Fitting a minibinder to a Roadblock/LAMTOR2 domain

The target is a Roadblock/LAMTOR2 domain-containing protein from Rhodanobacteraceae. Its site combines an exposed strand edge, the loops at either end of that strand, and the largely nonpolar face of a neighboring helix.

The target sequence, which may be one domain of the protein: MKVRNKVEAALITRRLQELLADQSSILAAVIATHDGFEVACAQRQGAISAARVAAMASSLQALGGSMVAETASGECTDIIINGSLGRLLVFDIPLPGAGLLLCVQTTSEAALGSILFAVRSCMSDIENTLGVTGR

The starting design, a 67-residue minibinder: SRRRRTVQVRISTSDGNSFDLYLDLDTDEARYFFKDKNGRVRRVRRSARILRRLARYLRALARAVLA

A model of the two together, with the target as the first chain:
């Protein structure tokens, strides 16, 4: 029985669609498990496939986490990759249990501060939908 | 440079520290820096194995999607 999971996925997808509507420079937003499975996505034309983004986010977080652990600097909270043709951002969404990853692909011209503010708001809303308050 | 295909990566930590990586996609050059929560920056040399694995993965990723 997967009805609750489908409803939660639909709610998250709607929230991701709102994030893209608010921020035209965001090409894709994907929620994934730490094991690399896609939970939800919203994307424009030209975006990386959501399944590939989910796998990449999991790999990036695992490698980043290993590096952070080796230096005793706490835990990896986010990874921001800036290239000439675009950006890829990976955020850890802390939830009871394993948690989730949010991966965002943007154009290179994007105003990073505006994107980060919008992403934090999106993560908070997802936490409320799925976390302690979401049941 | 801007015309050289480069990637900058920041990895942030819960303690307020970060790692900055600068990768040149046209060469094998990679530079690594650690920034503590007080803003002090130093070049990272002792974690080279993990940083090389990360840099290698990031180069492959960047060639596929960011460059």

Every structure and outcome described here is computed rather than measured. At the start, the binder's first strand pairs with the target's backbone between Glu75 and Asn82, while the binder's helix covers target Met56, Leu60, Leu63 and Met67. Each candidate is made from the best design so far, called the current lead, and every edit is to the binder.

The first candidate has glutamate in place of Asn17, a second-strand residue that only grazes target Ser73. Predicted binding is stronger than that of the starting design. Glu17 rests against target Ala72 and Ser73 and hydrogen-bonds to the Ser73 side chain and the backbone of Ser73 and Gly74. Its longer reach probably brings a good acceptor to this loop's donors. This design becomes the current lead.

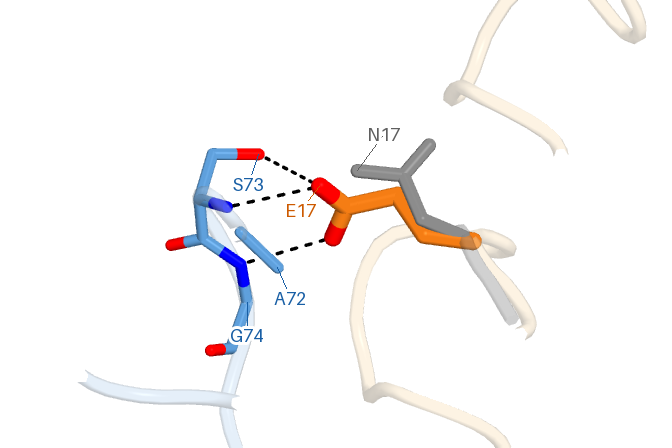
Glutamate (orange) in place of Asn17 (gray), with target Ala72, Ser73 and Gly74 in blue. Throughout, dashed lines are the polar contacts of just the one model drawn; the text goes by what most predictions agree on, which may be fewer bonds.

Next come glutamate in place of Val7, lightly touching target Ile81 and Asn82, and asparagine in place of Ser14, a loop residue bonded to the backbone of target Glu75. Modelled engagement is reduced, and neither edit is kept. Asn14 preserves the bonds and Glu7 stays peripheral, but the binder's helix loses some packing against target Leu63, Ser66 and Met67. Either edit may have shifted the fit.

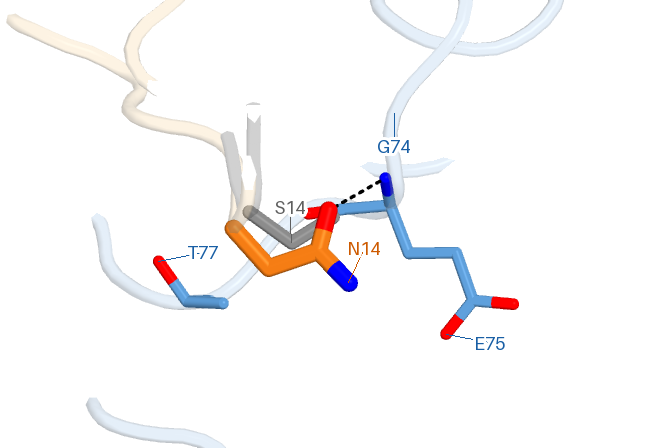
Asparagine in place of Ser14, beside target Gly74, Glu75 and Thr77.

A candidate with three helix edits has threonine in place of Ile50, which touches target Ser66 and Met67; phenylalanine in place of Leu61, which touches target Met56, Leu60 and Leu88; and proline in place of Leu66, which touches target Ile81, Gly86 and Arg87. The combination is predicted to weaken binding and is set aside. Thr50 keeps only target Met67, Phe61 trades target Leu60 for Ile81 and Arg87, and Pro66 gives up the leucine's packing and backbone bonds, meeting target Gly46 instead. Proline, which lacks an amide hydrogen, is a plausible but unproven cause.

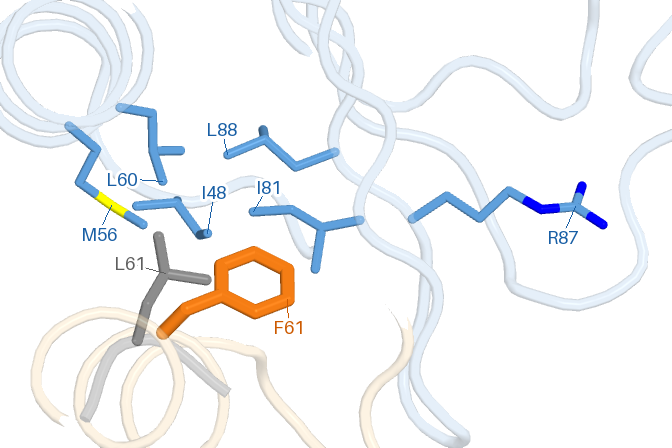
Phenylalanine in place of Leu61, among target Met56, Leu60, Ile81, Arg87 and Leu88.

Another candidate puts tryptophan in place of Gln8, which hydrogen-bonds to target Asn82, and glutamate in place of Leu66, seated against target Ile81. The model suggests that these edits greatly hinder recognition, and the current lead stands. Trp8 still pairs with target Asn82, but Glu66 merely brushes target Leu85. A charge is probably ill suited to the leucine's nonpolar seat, though the tryptophan may contribute.

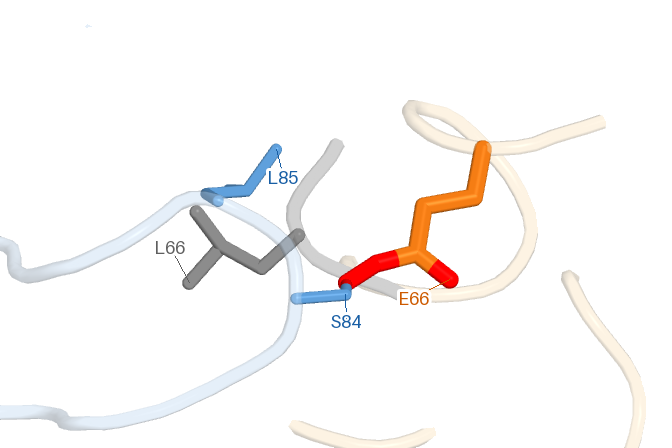
Glutamate in place of Leu66 near target Ser84 and Leu85, with the old binder overlaid on the new pose.

The next has alanine in place of Val9, which touches target Ile81; valine in place of Ile11, which touches target Met67 and Ile79; and isoleucine in place of Leu61, over target Met56, Leu60 and Leu88. Against the current lead, predicted binding is stronger, and all three are carried forward. The partners stay the same except that target Leu88 is lost, so contacts do not explain the gain. Smaller strand side chains may let the two proteins settle together more easily.

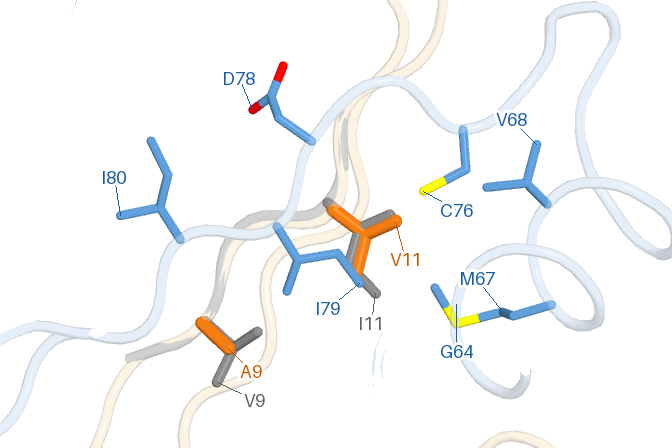
Valine in place of Ile11 and alanine in place of Val9, with target Met67, Val68, Ile79 and Ile80.

Leucine in place of Gln8, the partner of target Asn82, is then combined with histidine in place of Val11, which lies against target Met67 and Ile79. Computed engagement is greatly reduced, and both are dropped. Leu8 retains only the backbone pairing, His11 exchanges target Met67 for Cys76, and binder Ala9 leaves target Ile81. A polar ring may fit poorly in this nonpolar space, and the lost glutamine bond could add to the cost.

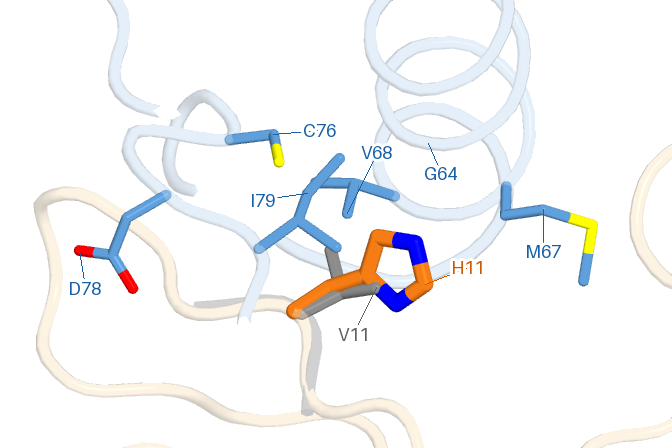
Histidine in place of Val11, among target Met67, Cys76 and Ile79.

The following candidate carries lysine in place of Thr13, which touches target Val68 and Gly74, and leucine in place of Ile50, now against target Leu63, Ser66 and Met67. The pair is predicted to weaken binding and is not retained. Lys13 hydrogen-bonds to target Thr71 and Ser73, and Leu50 swaps target Leu63 for Glu70. However, binder Asp15 loses target Gly74 and binder Glu17 loses target Ala72, so the long lysine may gain its bonds at its neighbors' expense.

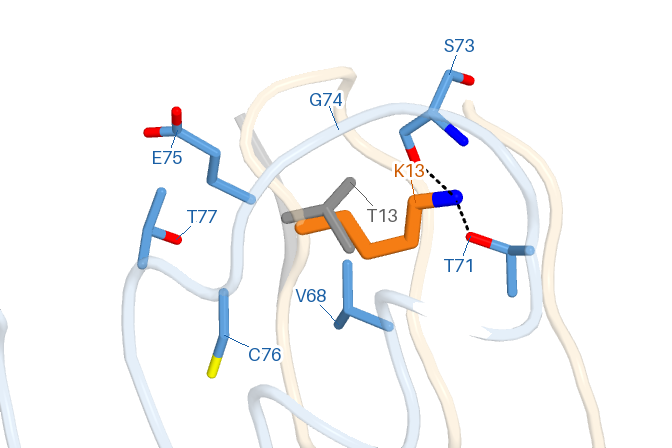
Lysine in place of Thr13, with target Val68, Thr71, Ser73 and Gly74.

Phenylalanine in place of Leu54 enlarges a helix residue lying on target Leu63 and Met67. The model suggests little effect on recognition, so leucine stays. The ring also reaches target Leu60, Gly64 and Ile79. There is apparently room for it, but leucine may already bury this patch well enough.

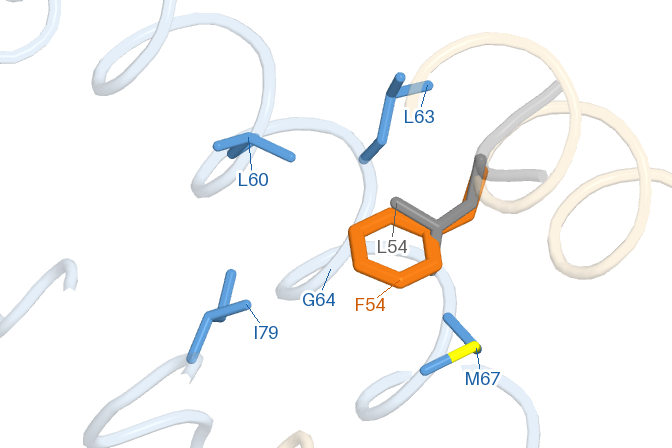
Phenylalanine in place of Leu54, with target Leu60, Leu63, Gly64, Met67 and Ile79.

Glutamine in place of Arg10, which pairs with the backbone of target Ile80, accompanies arginine in place of Tyr57, which spans target Met56, Ser59, Leu60 and Leu63. Predicted binding is equivalent to that of the current lead, which is retained. The strand pairing survives, while Arg57 hydrogen-bonds to target Ser59 and leans on Leu63, perhaps offsetting the lost ring packing.

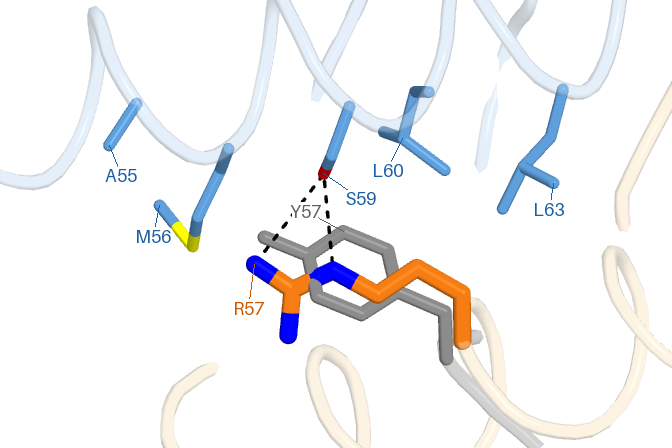
Arginine in place of Tyr57, with target Met56, Ser59, Leu60 and Leu63.

Next are tyrosine in place of Phe19, a second-strand residue over target Met67, Thr71 and Ala72, and tryptophan in place of Leu66, beside target Ile81. Modelled engagement is comparable, and neither is adopted. Tyr19 adds a hydrogen bond to target Thr71 as some nearby loop packing disappears. Trp66 loses the backbone bonds to target Ser84 and Leu85 but still covers Ile81, Gly86 and Arg87, hinting that nonpolar packing matters more here than those bonds.

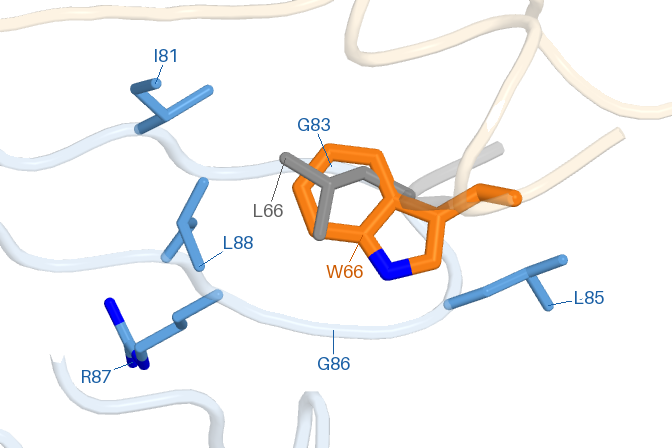
Tryptophan in place of Leu66, among target Ile81, Leu85, Gly86 and Arg87.

Proline in place of Ala67 changes the binder's terminal residue, which scarcely meets target Ser84 and Leu85. The edit is predicted to weaken binding and is discarded. Pro67 settles against target Leu85, but binder Leu66 loses both its packing with target Ile81 and its backbone bonds. The rigid ring probably pulls its neighbor out of position.

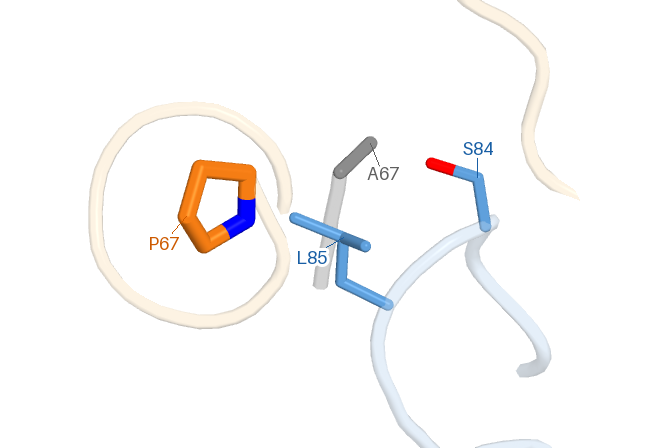
Proline in place of Ala67, beside target Ser84 and Leu85.

Another pairing is alanine in place of Val7, at the fringe of target Ile81 to Gly83, with methionine in place of Ser14, bonded to target Glu75. The model suggests much poorer recognition, and the current lead remains. Met14 lies against target Thr77 but cannot replace the serine's side-chain bond, and binder Ala9 and Asp15 lose packing. Both candidates that enlarge Ser14 fare worse, which may reflect a preference for a small residue, but both also replace Val7.

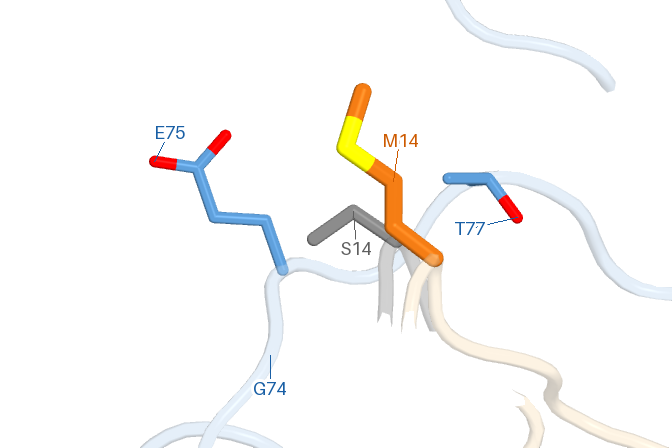
Methionine in place of Ser14, with target Gly74, Glu75 and Thr77.

Asparagine in place of Asp15 removes the charge from a loop residue that hydrogen-bonds to target Ser73 and Gly74. Predicted binding matches the current lead, and aspartate stays. Asn15 keeps the bond to target Ser73 and touches Gly74 without bonding to it, so neither that bond nor the charge seems essential.

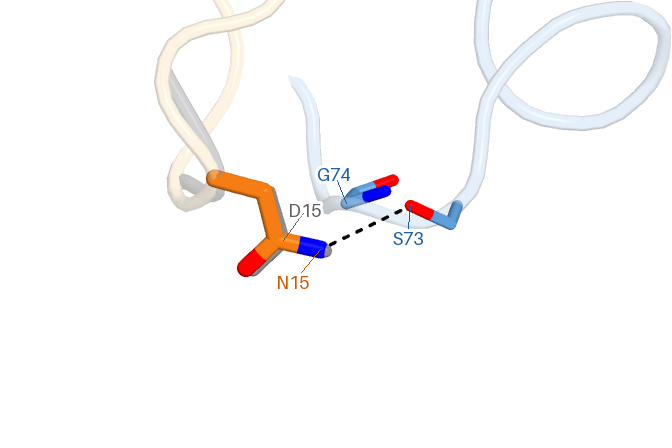
Asparagine in place of Asp15, beside target Ser73 and Gly74.

On the helix, valine in place of Arg53, which touches target Leu63, joins leucine in place of Tyr57, which covers target Met56, Ser59, Leu60 and Leu63. Computed engagement is comparable, leaving the current lead unchanged. Only the contact with target Met56 is lost, suggesting that smaller nonpolar groups cover this surface adequately.

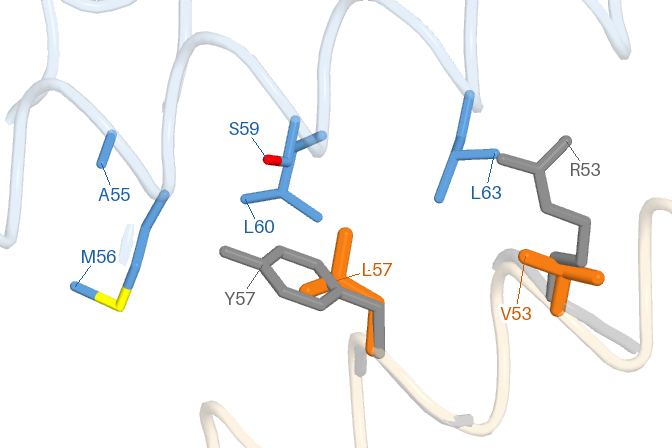
Leucine in place of Tyr57 and valine in place of Arg53, with target Met56, Ser59, Leu60 and Leu63.

Lysine in place of Arg10 conserves the charge opposite target Ile80. It is predicted to leave binding about the same and is not taken up. The backbone pairing persists, as expected for a contact that does not use the side chain.

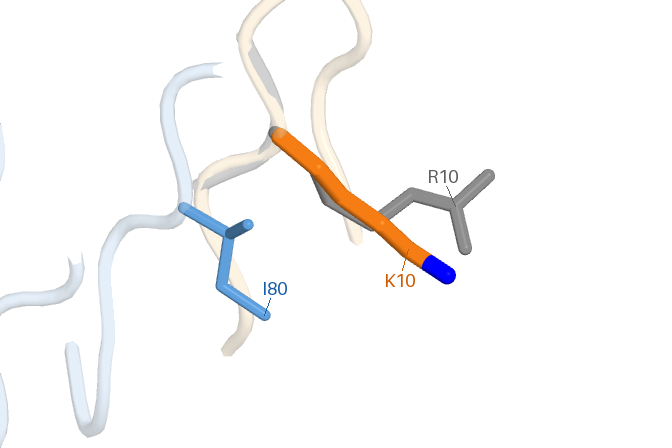
Lysine in place of Arg10, opposite target Ile80.

The next candidate has valine in place of Ile50, against target Leu63, Ser66 and Met67, and lysine in place of Arg53, also against target Leu63. The model suggests that recognition is essentially unaffected, and neither edit is kept. Both residues draw back from target Leu63, which binder Leu54 and Tyr57 probably cover sufficiently.

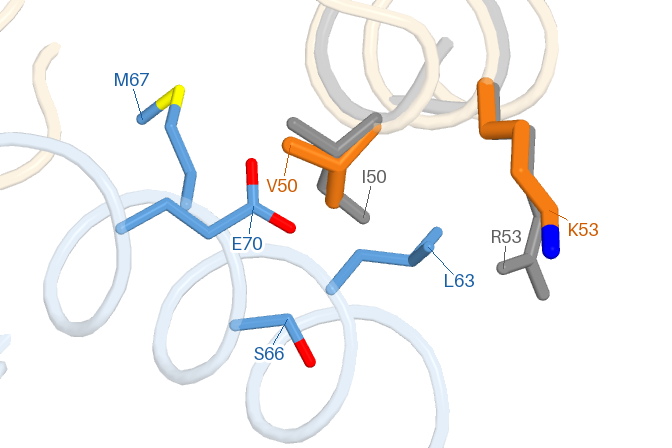
Valine in place of Ile50 and lysine in place of Arg53, with target Leu63, Ser66, Met67 and Glu70.

Tyrosine in place of Arg10, paired with target Ile80, comes with histidine in place of Ala48, a loop residue just within reach of target Glu70. Predicted engagement is comparable, so the current lead holds. Tyr10 adds packing with target Ile80, His48 meets target Met67, and binder Arg49 forms a salt bridge with target Glu70. Binder Gln8, Ala9 and Val11 lose contacts, however, and the changes may cancel.

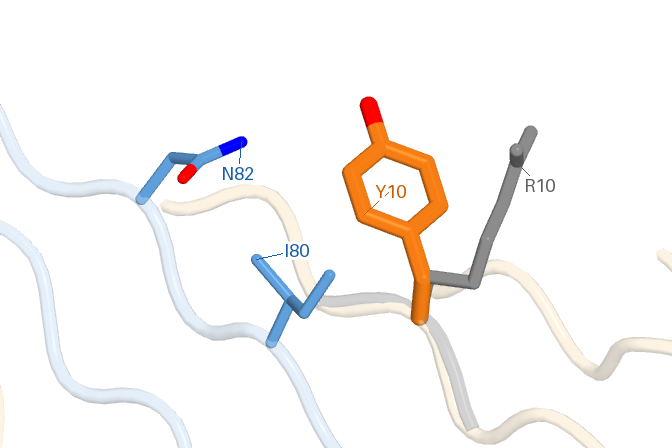
Tyrosine in place of Arg10, with target Ile80 and Asn82.

Methionine in place of Leu51, which touches target Met67, is combined with tyrosine in place of Val65, which touches target Ile48. These helix edits are predicted to strengthen binding and enter the current lead. Met51 keeps the same partner, while Tyr65 spans target Ile48 and Met56, although binder Thr13 and Glu17 lose some packing. The ring's wider coverage is a likely reason, but its effect cannot be separated from the methionine's.

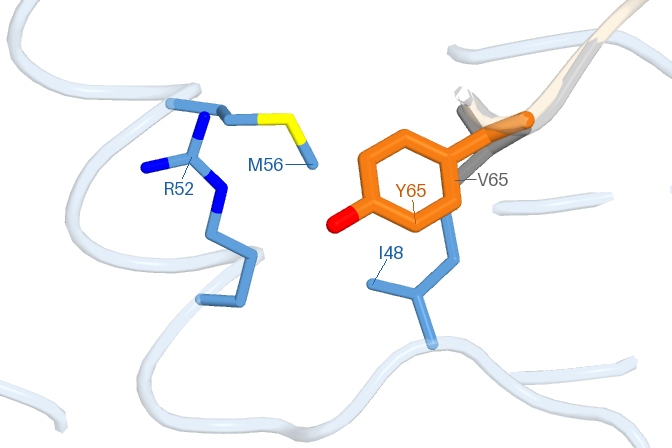
Tyrosine in place of Val65, with target Ile48, Arg52 and Met56.

Glutamine in place of Glu17 neutralizes a residue bonded to the side chain and backbone of target Ser73. Predicted binding is equivalent, and glutamate stays. Gln17 keeps these bonds, and binder Thr13 gains one to the same backbone. Reach and hydrogen bonding therefore seem more important here than charge.

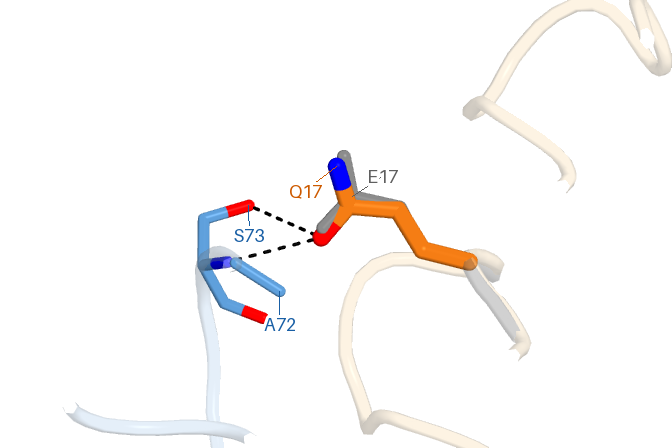
Glutamine in place of Glu17, beside target Ala72 and Ser73.

The best design overall carries Ala9, Val11, Glu17, Met51, Ile61 and Tyr65. It is predicted to bind far better than the starting design, and its interface is modelled with confidence.

Its sequence: SRRRRTVQARVSTSDGESFDLYLDLDTDEARYFFKDKNGRVRRVRRSARIMRRLARYLRAIARAYLA

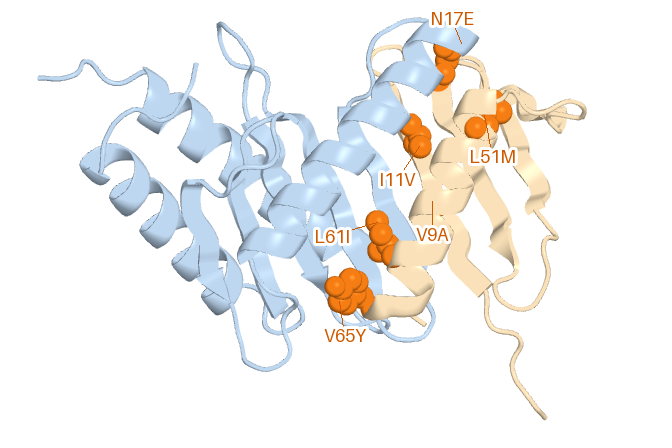
The final complex, with the target pale blue, the binder pale orange and the side chains that differ from the start as orange spheres.

For this target, the predictions favor a strand that pairs with the exposed edge through binder positions 8, 10, 12 and 14, with compact nonpolar side chains at 9 and 11 facing target Ile81, Ile79 and Met67. Position 10 accepts varied side chains, whereas Val7, Gln8 and Ser14 are safest retained, although they are only tested alongside other edits. The target loop around Ser73 suits hydrogen-bonding partners: aspartate or asparagine at binder position 15, and the longer glutamate or glutamine at 17.

Along the binder's helix, the predictions favor nonpolar cover from target Met67 to Met56 and Ile48, with methionine at 51, leucine or phenylalanine at 54, isoleucine at 61 and tyrosine at 65. Positions 53 and 57 are tolerant, while 66 does best with leucine or tryptophan seated against target Ile81. The predictions argue against proline at 67 and, less certainly because the edits come in combinations, against proline or glutamate at 66, histidine at 11 and lysine at 13. Extra contacts alone do not ensure better predicted binding, especially when they displace those of neighboring residues.